# A nanobody against a helical face of a tRNA methyltransferase

The surface this nanobody covers is mostly helical and largely hydrophobic, with a lysine and a glutamine offering polar footholds. It belongs to a tRNA methyltransferase from Bacillaceae, and the sequence shown may be a single domain.

Target sequence: MKLFETIINMKLNRITTSELLSFSRQQGITLSNTEADHIVALLKGKSVNIFEQTERAKLLVQIEKIIGSERAKHIEQLFYSLTGN

Starting nanobody: DVQLVESGGGLVQAGGSLRLSCAASGFIFDDAVMYWGRQAPGKGREWVSGIYLGNGLTAYASSVKGRFTISRDNAKNTLYLQMNNLKPEDTALYYCVKRDVSGLSSVLGINANDYWGQGTQVTVSS

All structures and outcomes here are computed, with binding judged from predicted complexes and not by experiment. Numbering is sequential along each chain and follows no antibody scheme.

At the start, the binder's CDR1 forms a salt bridge from Asp31 to target Lys11, while its CDR2 lies along target Leu3, Thr6 and Ile7. The long CDR3 reaches from target Phe4 and Ile8 across to Phe23, Gln26 and Leu82. Every swap is in the binder, and each variant is compared with the parent sequence, meaning the best design so far.

## CDR2 and CDR3 around target Ile7, Ile8 and Phe23

The first variant is G54L/L108F. Gly54 in CDR2 has no stable contact with the target, while Leu108 in CDR3 rests against target Ile8, Phe23 and Leu82. The pair is predicted to improve binding and becomes the parent sequence. Leu54 finds no steady partner, and Phe108 keeps the leucine's neighbours. The larger ring may fill this hydrophobic patch better, although the two swaps are not tested separately.

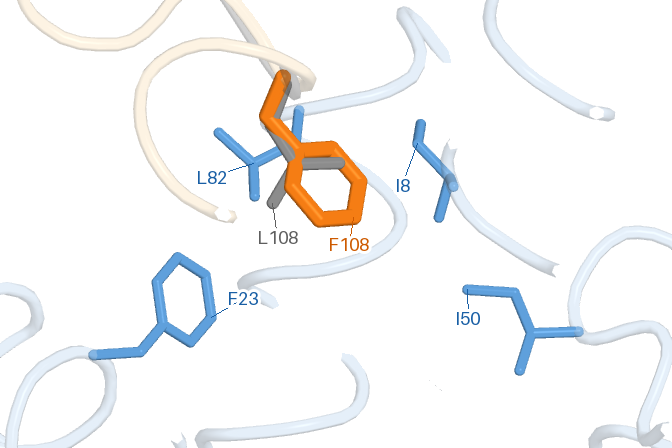
L108F, with the old side chain in gray, the new one in orange, and target Ile8, Phe23, Ile50 and Leu82 in blue. Each close-up shows one of several predicted models, with close polar atoms joined by dashes; only those that persist from model to model count as bonds in the text.

S105Y/F108G changes that ring along with Ser105, which lies against target Phe23 and hydrogen bonds to Gln26. The variant is predicted to be very harmful, and no reliable complex emerges. Glycine probably leaves the hydrophobic patch uncovered, while tyrosine may be too long to reproduce the serine's hydrogen bond.

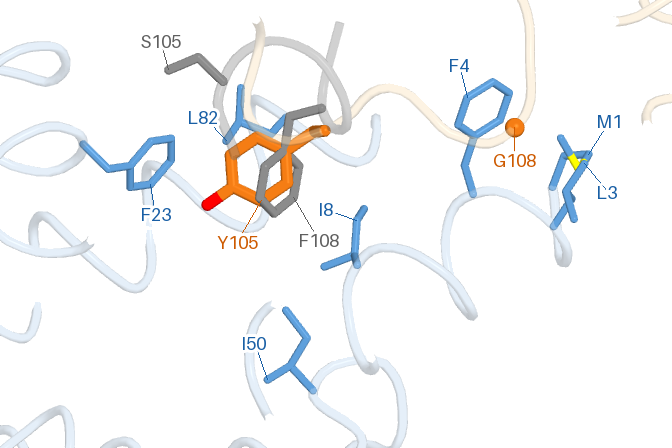
S105Y/F108G laid onto the parent's pose, with target residues including Ile8, Phe23 and Leu82.

V107A trims a CDR3 valine that touches target Ile7 and Ile8. This single swap is predicted to be beneficial and is carried forward. Ala107 now meets target Lys11, and binder Val101 gains a contact with target Ile7. A smaller side chain may let the loop settle more comfortably against the helix.

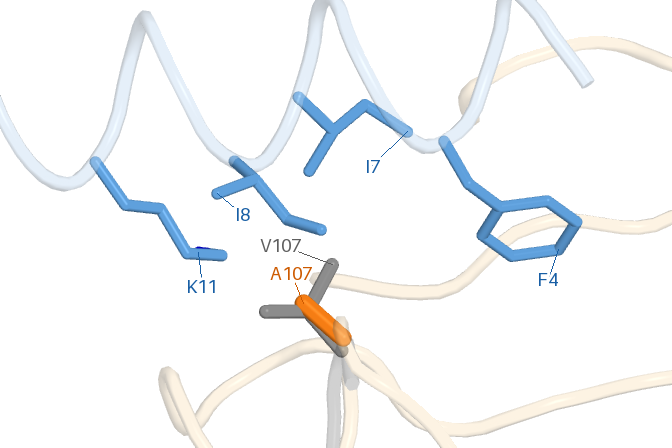
V107A beside target Phe4, Ile7, Ile8 and Lys11.

Y52E/S105F replaces the CDR2 tyrosine that covers target Ile7 and the serine beside target Phe23 and Gln26. It is far inferior by the score, and its placement on the target is uncertain. Glutamate would put a charge against a nonpolar side chain, and phenylalanine would add bulk while removing the serine's hydroxyl. Either could account for the result.

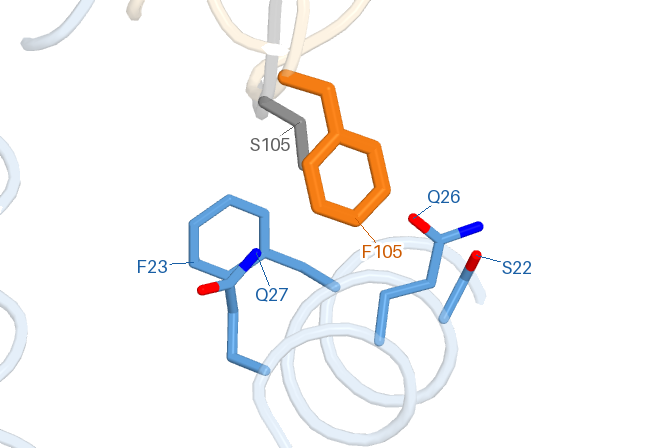
S105F beside target Ser22, Phe23, Gln26 and Gln27.

## The loops near target Met10, Lys11 and Leu12

In N55R/G103H, both original residues make only glancing contact, Asn55 with target Met10 and Gly103 with target Lys11. The variant is predicted to impair binding severely and has no dependable pose. Such light contacts do not explain the loss. Arginine might be repelled by nearby target Arg14, or histidine might crowd the CDR3 loop.

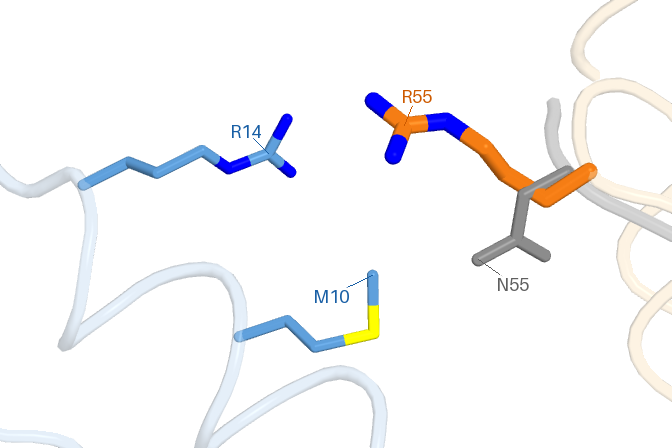
N55R laid onto the parent's pose, near target Met10 and Arg14.

L104S/I110N alters two CDR3 residues: Leu104, which leans on target Leu12 and Phe23, and Ile110, which leans on target Leu82. It underperforms badly in silico, with no trustworthy structure to inspect. Small polar side chains are probably poor cover for this greasy surface, though the share due to each swap is unknown.

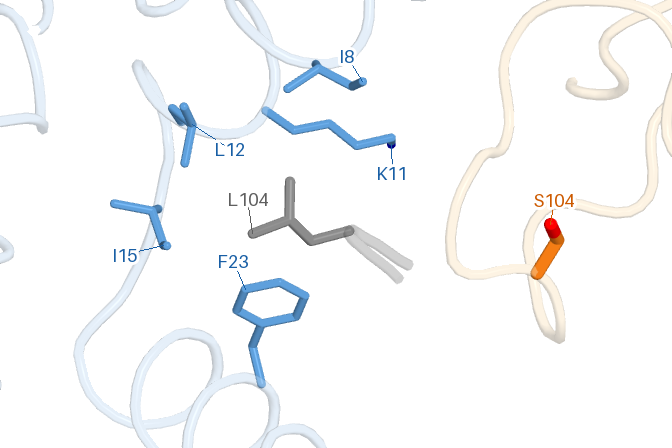
L104S laid onto the parent's pose, with target residues including Leu12, Ile15 and Phe23.

Next comes S102T/N113K, also in CDR3. Ser102 grazes target Lys11, and Asn113 has no consistent partner. The pair is predicted to be neutral, so the parent sequence stays. Thr102 makes a backbone hydrogen bond to target Lys11, Lys113 remains unengaged, and binder Val101 loses its contact with target Ile7. The gain and the loss may roughly cancel.

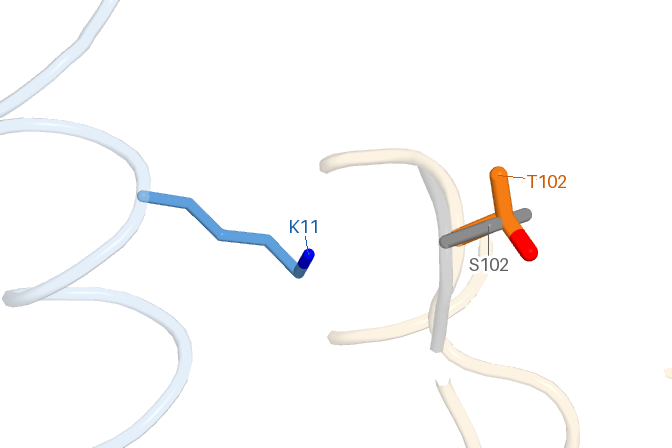
S102T beside target Lys11.

A107P replaces the alanine that rests against target Lys11. The swap is predicted to be strongly deleterious, and the binder can no longer be placed with confidence. Both valine and alanine allow a modelled complex, so the likely trouble is the backbone: proline restricts its angles and removes an amide hydrogen, which could distort the loop.

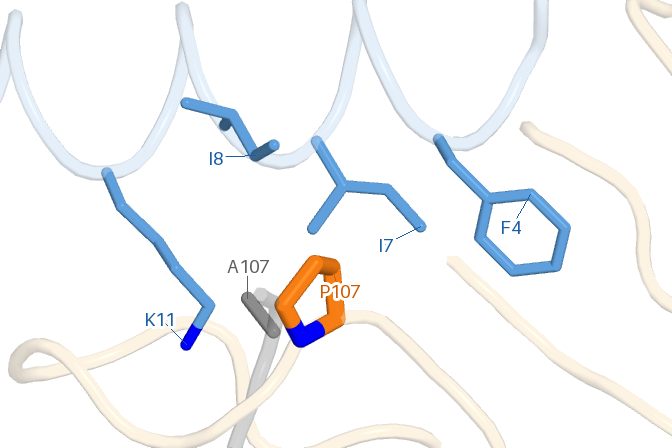
A107P among target Phe4, Ile7, Ile8 and Lys11.

S102T/G103D changes adjacent residues that each brush target Lys11. This variant outperforms the parent sequence in silico and takes its place. Thr102 and Asp103 still touch the lysine only lightly, so the contacts offer no clear explanation. Longer-range attraction between aspartate and lysine is plausible, especially as S102T brings no gain alongside N113K, but G103D is never tested alone.

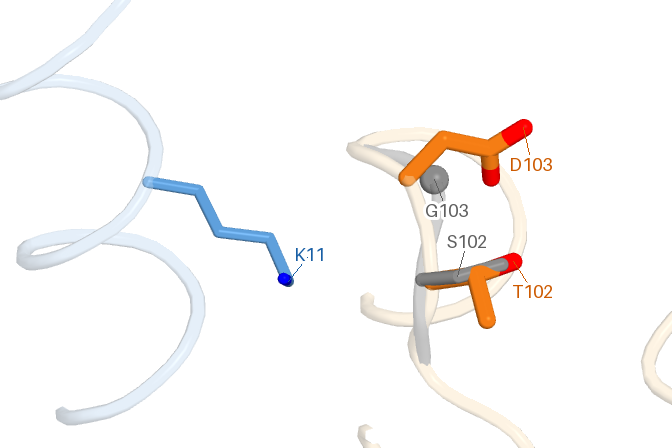
S102T/G103D beside target Lys11.

## The base of CDR3 and target Phe4

R99V shortens an arginine that lies against target Phe4. On its own, this swap is predicted to be very harmful. The binder shifts, bringing Val99 to target Ile7 and framework Trp47 to target Phe4. Binder Val33 leaves target Leu3 and Phe4 for Ile7 and Met10, and the salt bridge from Asp31 to target Lys11 breaks. Arginine's long chain and flat charged tip suit an aromatic ring, and here they seem to keep the whole interface in register.

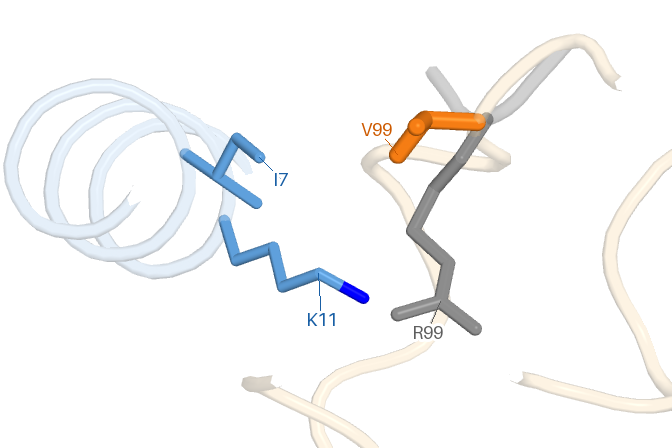
R99V with the parent laid onto the new pose, near target Ile7 and Lys11.

R99V/S106A again removes the arginine beside target Phe4 and also changes Ser106, which has no lasting target contact. The variant is far inferior by the score and yields no convincing pose. Losing the arginine is probably enough to explain this, and the alanine offers no rescue.

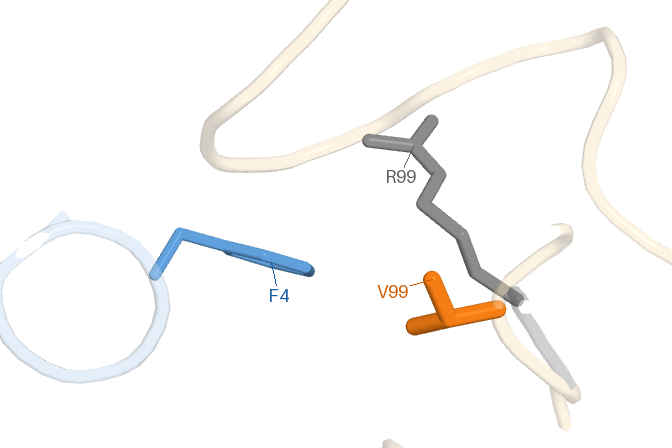
R99V laid onto the parent's pose, beside target Phe4.

## The target's Ile8 and Leu82 patch and its surroundings

D103S/F108V replaces the aspartate at the edge of target Lys11 and the ring against target Ile8, Phe23 and Leu82. It is predicted to impair binding. Ser103 has no steady partner, and Val108 keeps target Ile8 and Leu82 but no longer reaches Phe23. Binder Tyr35 picks up target Phe4, apparently too little to offset the shorter side chain, the lost charge or both.

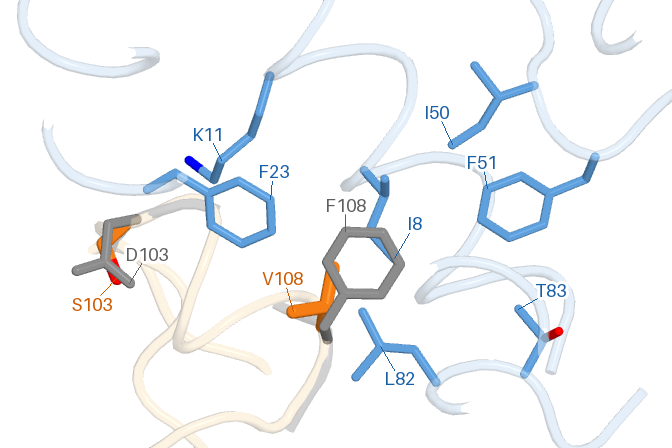
D103S/F108V with target residues including Ile8, Lys11, Phe23 and Leu82.

G50E/F108L changes a CDR2 glycine that skims target Leu3 and returns the ring on the hydrophobic patch to leucine. The pair is predicted to be strongly deleterious. Glu50 presses against target Leu3, Leu108 touches target Phe4, Ile8, Phe23 and Leu82, and binder Leu104 gains target Ile8. However, binder Val33 loses target Leu3 and Phe4, and binder Trp47 loses target Met1. Since the starting design accommodates Leu108, the stronger suspect is a charged side chain wedged into a tight, nonpolar space.

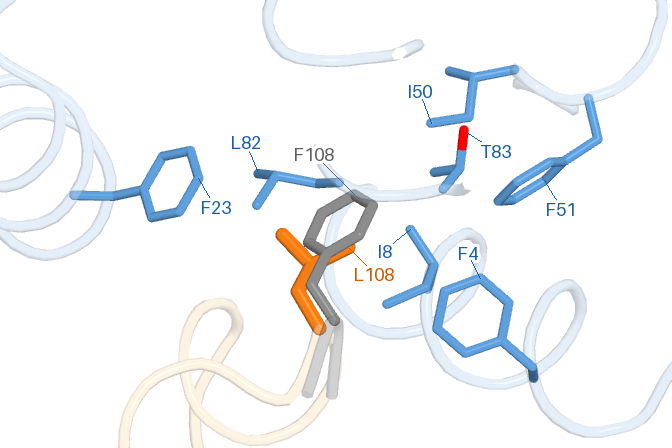
F108L with target residues including Phe4, Ile8, Phe23 and Leu82.

L57I/F108G alters the CDR2 leucine lying on target Leu3 and Thr6, together with the ring over target Ile8, Phe23 and Leu82. It underperforms by a wide margin in silico, leaving the pose unresolved. Both variants carrying Gly108 end this way, which points to the missing side chain, although isoleucine's different branching could contribute.

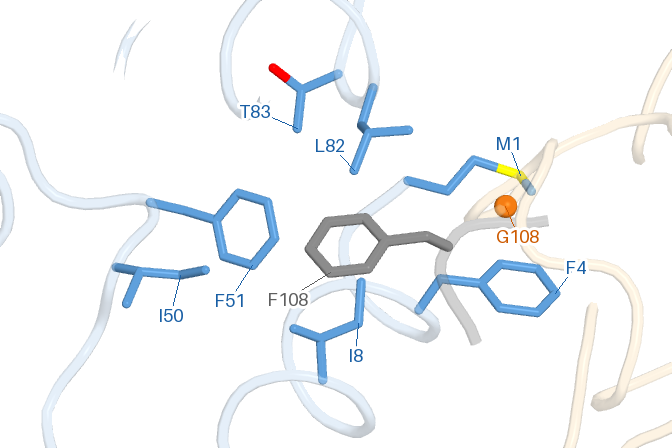
F108G laid onto the parent's pose, with target residues including Phe4, Ile8 and Leu82.

G50A/F108L adds a methyl group to the glycine near target Leu3 and again puts leucine in place of the ring on the patch. The variant is inferior by the score. The binder moves, so that Ala50 grazes target Met10 and Leu108 trades target Leu82 for Phe4. Binder Val33 slides to target Ile7 and Met10, binder Trp47 leaves target Met1, and binder Asp31 approaches the like charge of target Glu19. There may be little room at position 50 even for alanine, though F108L could share the blame.

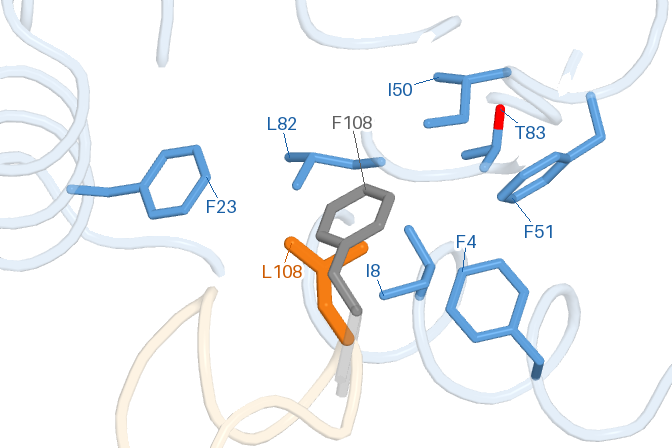
F108L amid target Phe4, Ile8, Phe23, Leu82 and their neighbours.

Y52W/F108M enlarges the aromatic residue on target Ile7 and puts a flexible chain where the ring meets target Ile8, Phe23 and Leu82. It is predicted to be harmful. Met108 keeps those partners, and Trp52 reaches target Met10 as well as Ile7. Binder Tyr35 also gains target Phe4, and Thr102 forms a backbone hydrogen bond to target Lys11. These added contacts do not explain the decline, but methionine may fit less snugly than a rigid ring, or tryptophan may crowd CDR2.

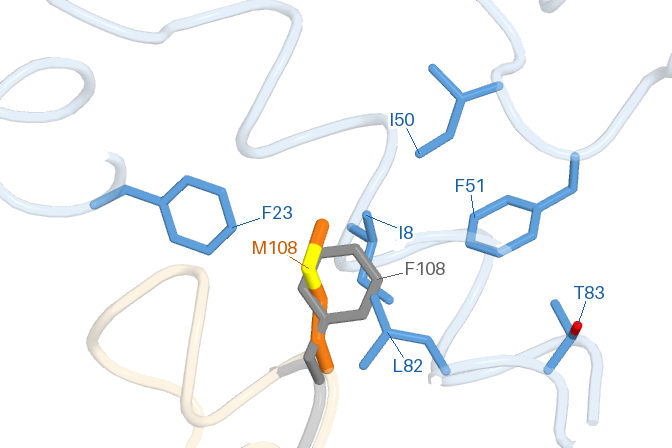
F108M with target residues including Ile8, Phe23 and Leu82.

## The interface as a whole

The best design carries G54L/S102T/G103D/V107A/L108F and is far superior to the starting nanobody by the score, with a confidently predicted interface.

Final nanobody: DVQLVESGGGLVQAGGSLRLSCAASGFIFDDAVMYWGRQAPGKGREWVSGIYLLNGLTAYASSVKGRFTISRDNAKNTLYLQMNNLKPEDTALYYCVKRDVTDLSSAFGINANDYWGQGTQVTVSS

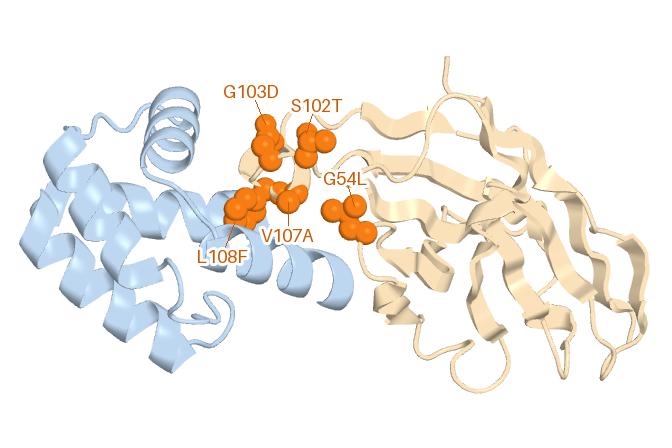
The final complex, with the target in pale blue, the binder in pale orange and the side chains that differ from the start as orange spheres.

The predictions favor a binder that covers this target's nonpolar face with hydrophobic CDR3 side chains: Phe108 on target Ile8, Phe23 and Leu82, Leu104 on target Leu12 and Phe23, and Ile110 on target Leu82. Every variant that replaces Phe108 fares worse, although each carries a second swap. The cleanest evidence, from single swaps, favors a long arginine over valine at binder position 99, against target Phe4, and a small alanine over valine or proline at 107.

Around that core, the modelled interface uses binder Val33, Trp47, Tyr52 and Leu57 to cover the target's N-terminal stretch, and a small, polar Ser105 to meet target Gln26. Target Lys11 takes a salt bridge from Asp31 and a backbone hydrogen bond from Val101, and may welcome an acidic residue at binder position 103. With the caution that paired swaps demand, the predictions favor keeping glycine at 50 and avoiding charge at 52, aromatic bulk at 105, polar residues at 104 and 110, and the combination of Arg55 with His103. They also favor preserving the pose over collecting new contacts that displace it.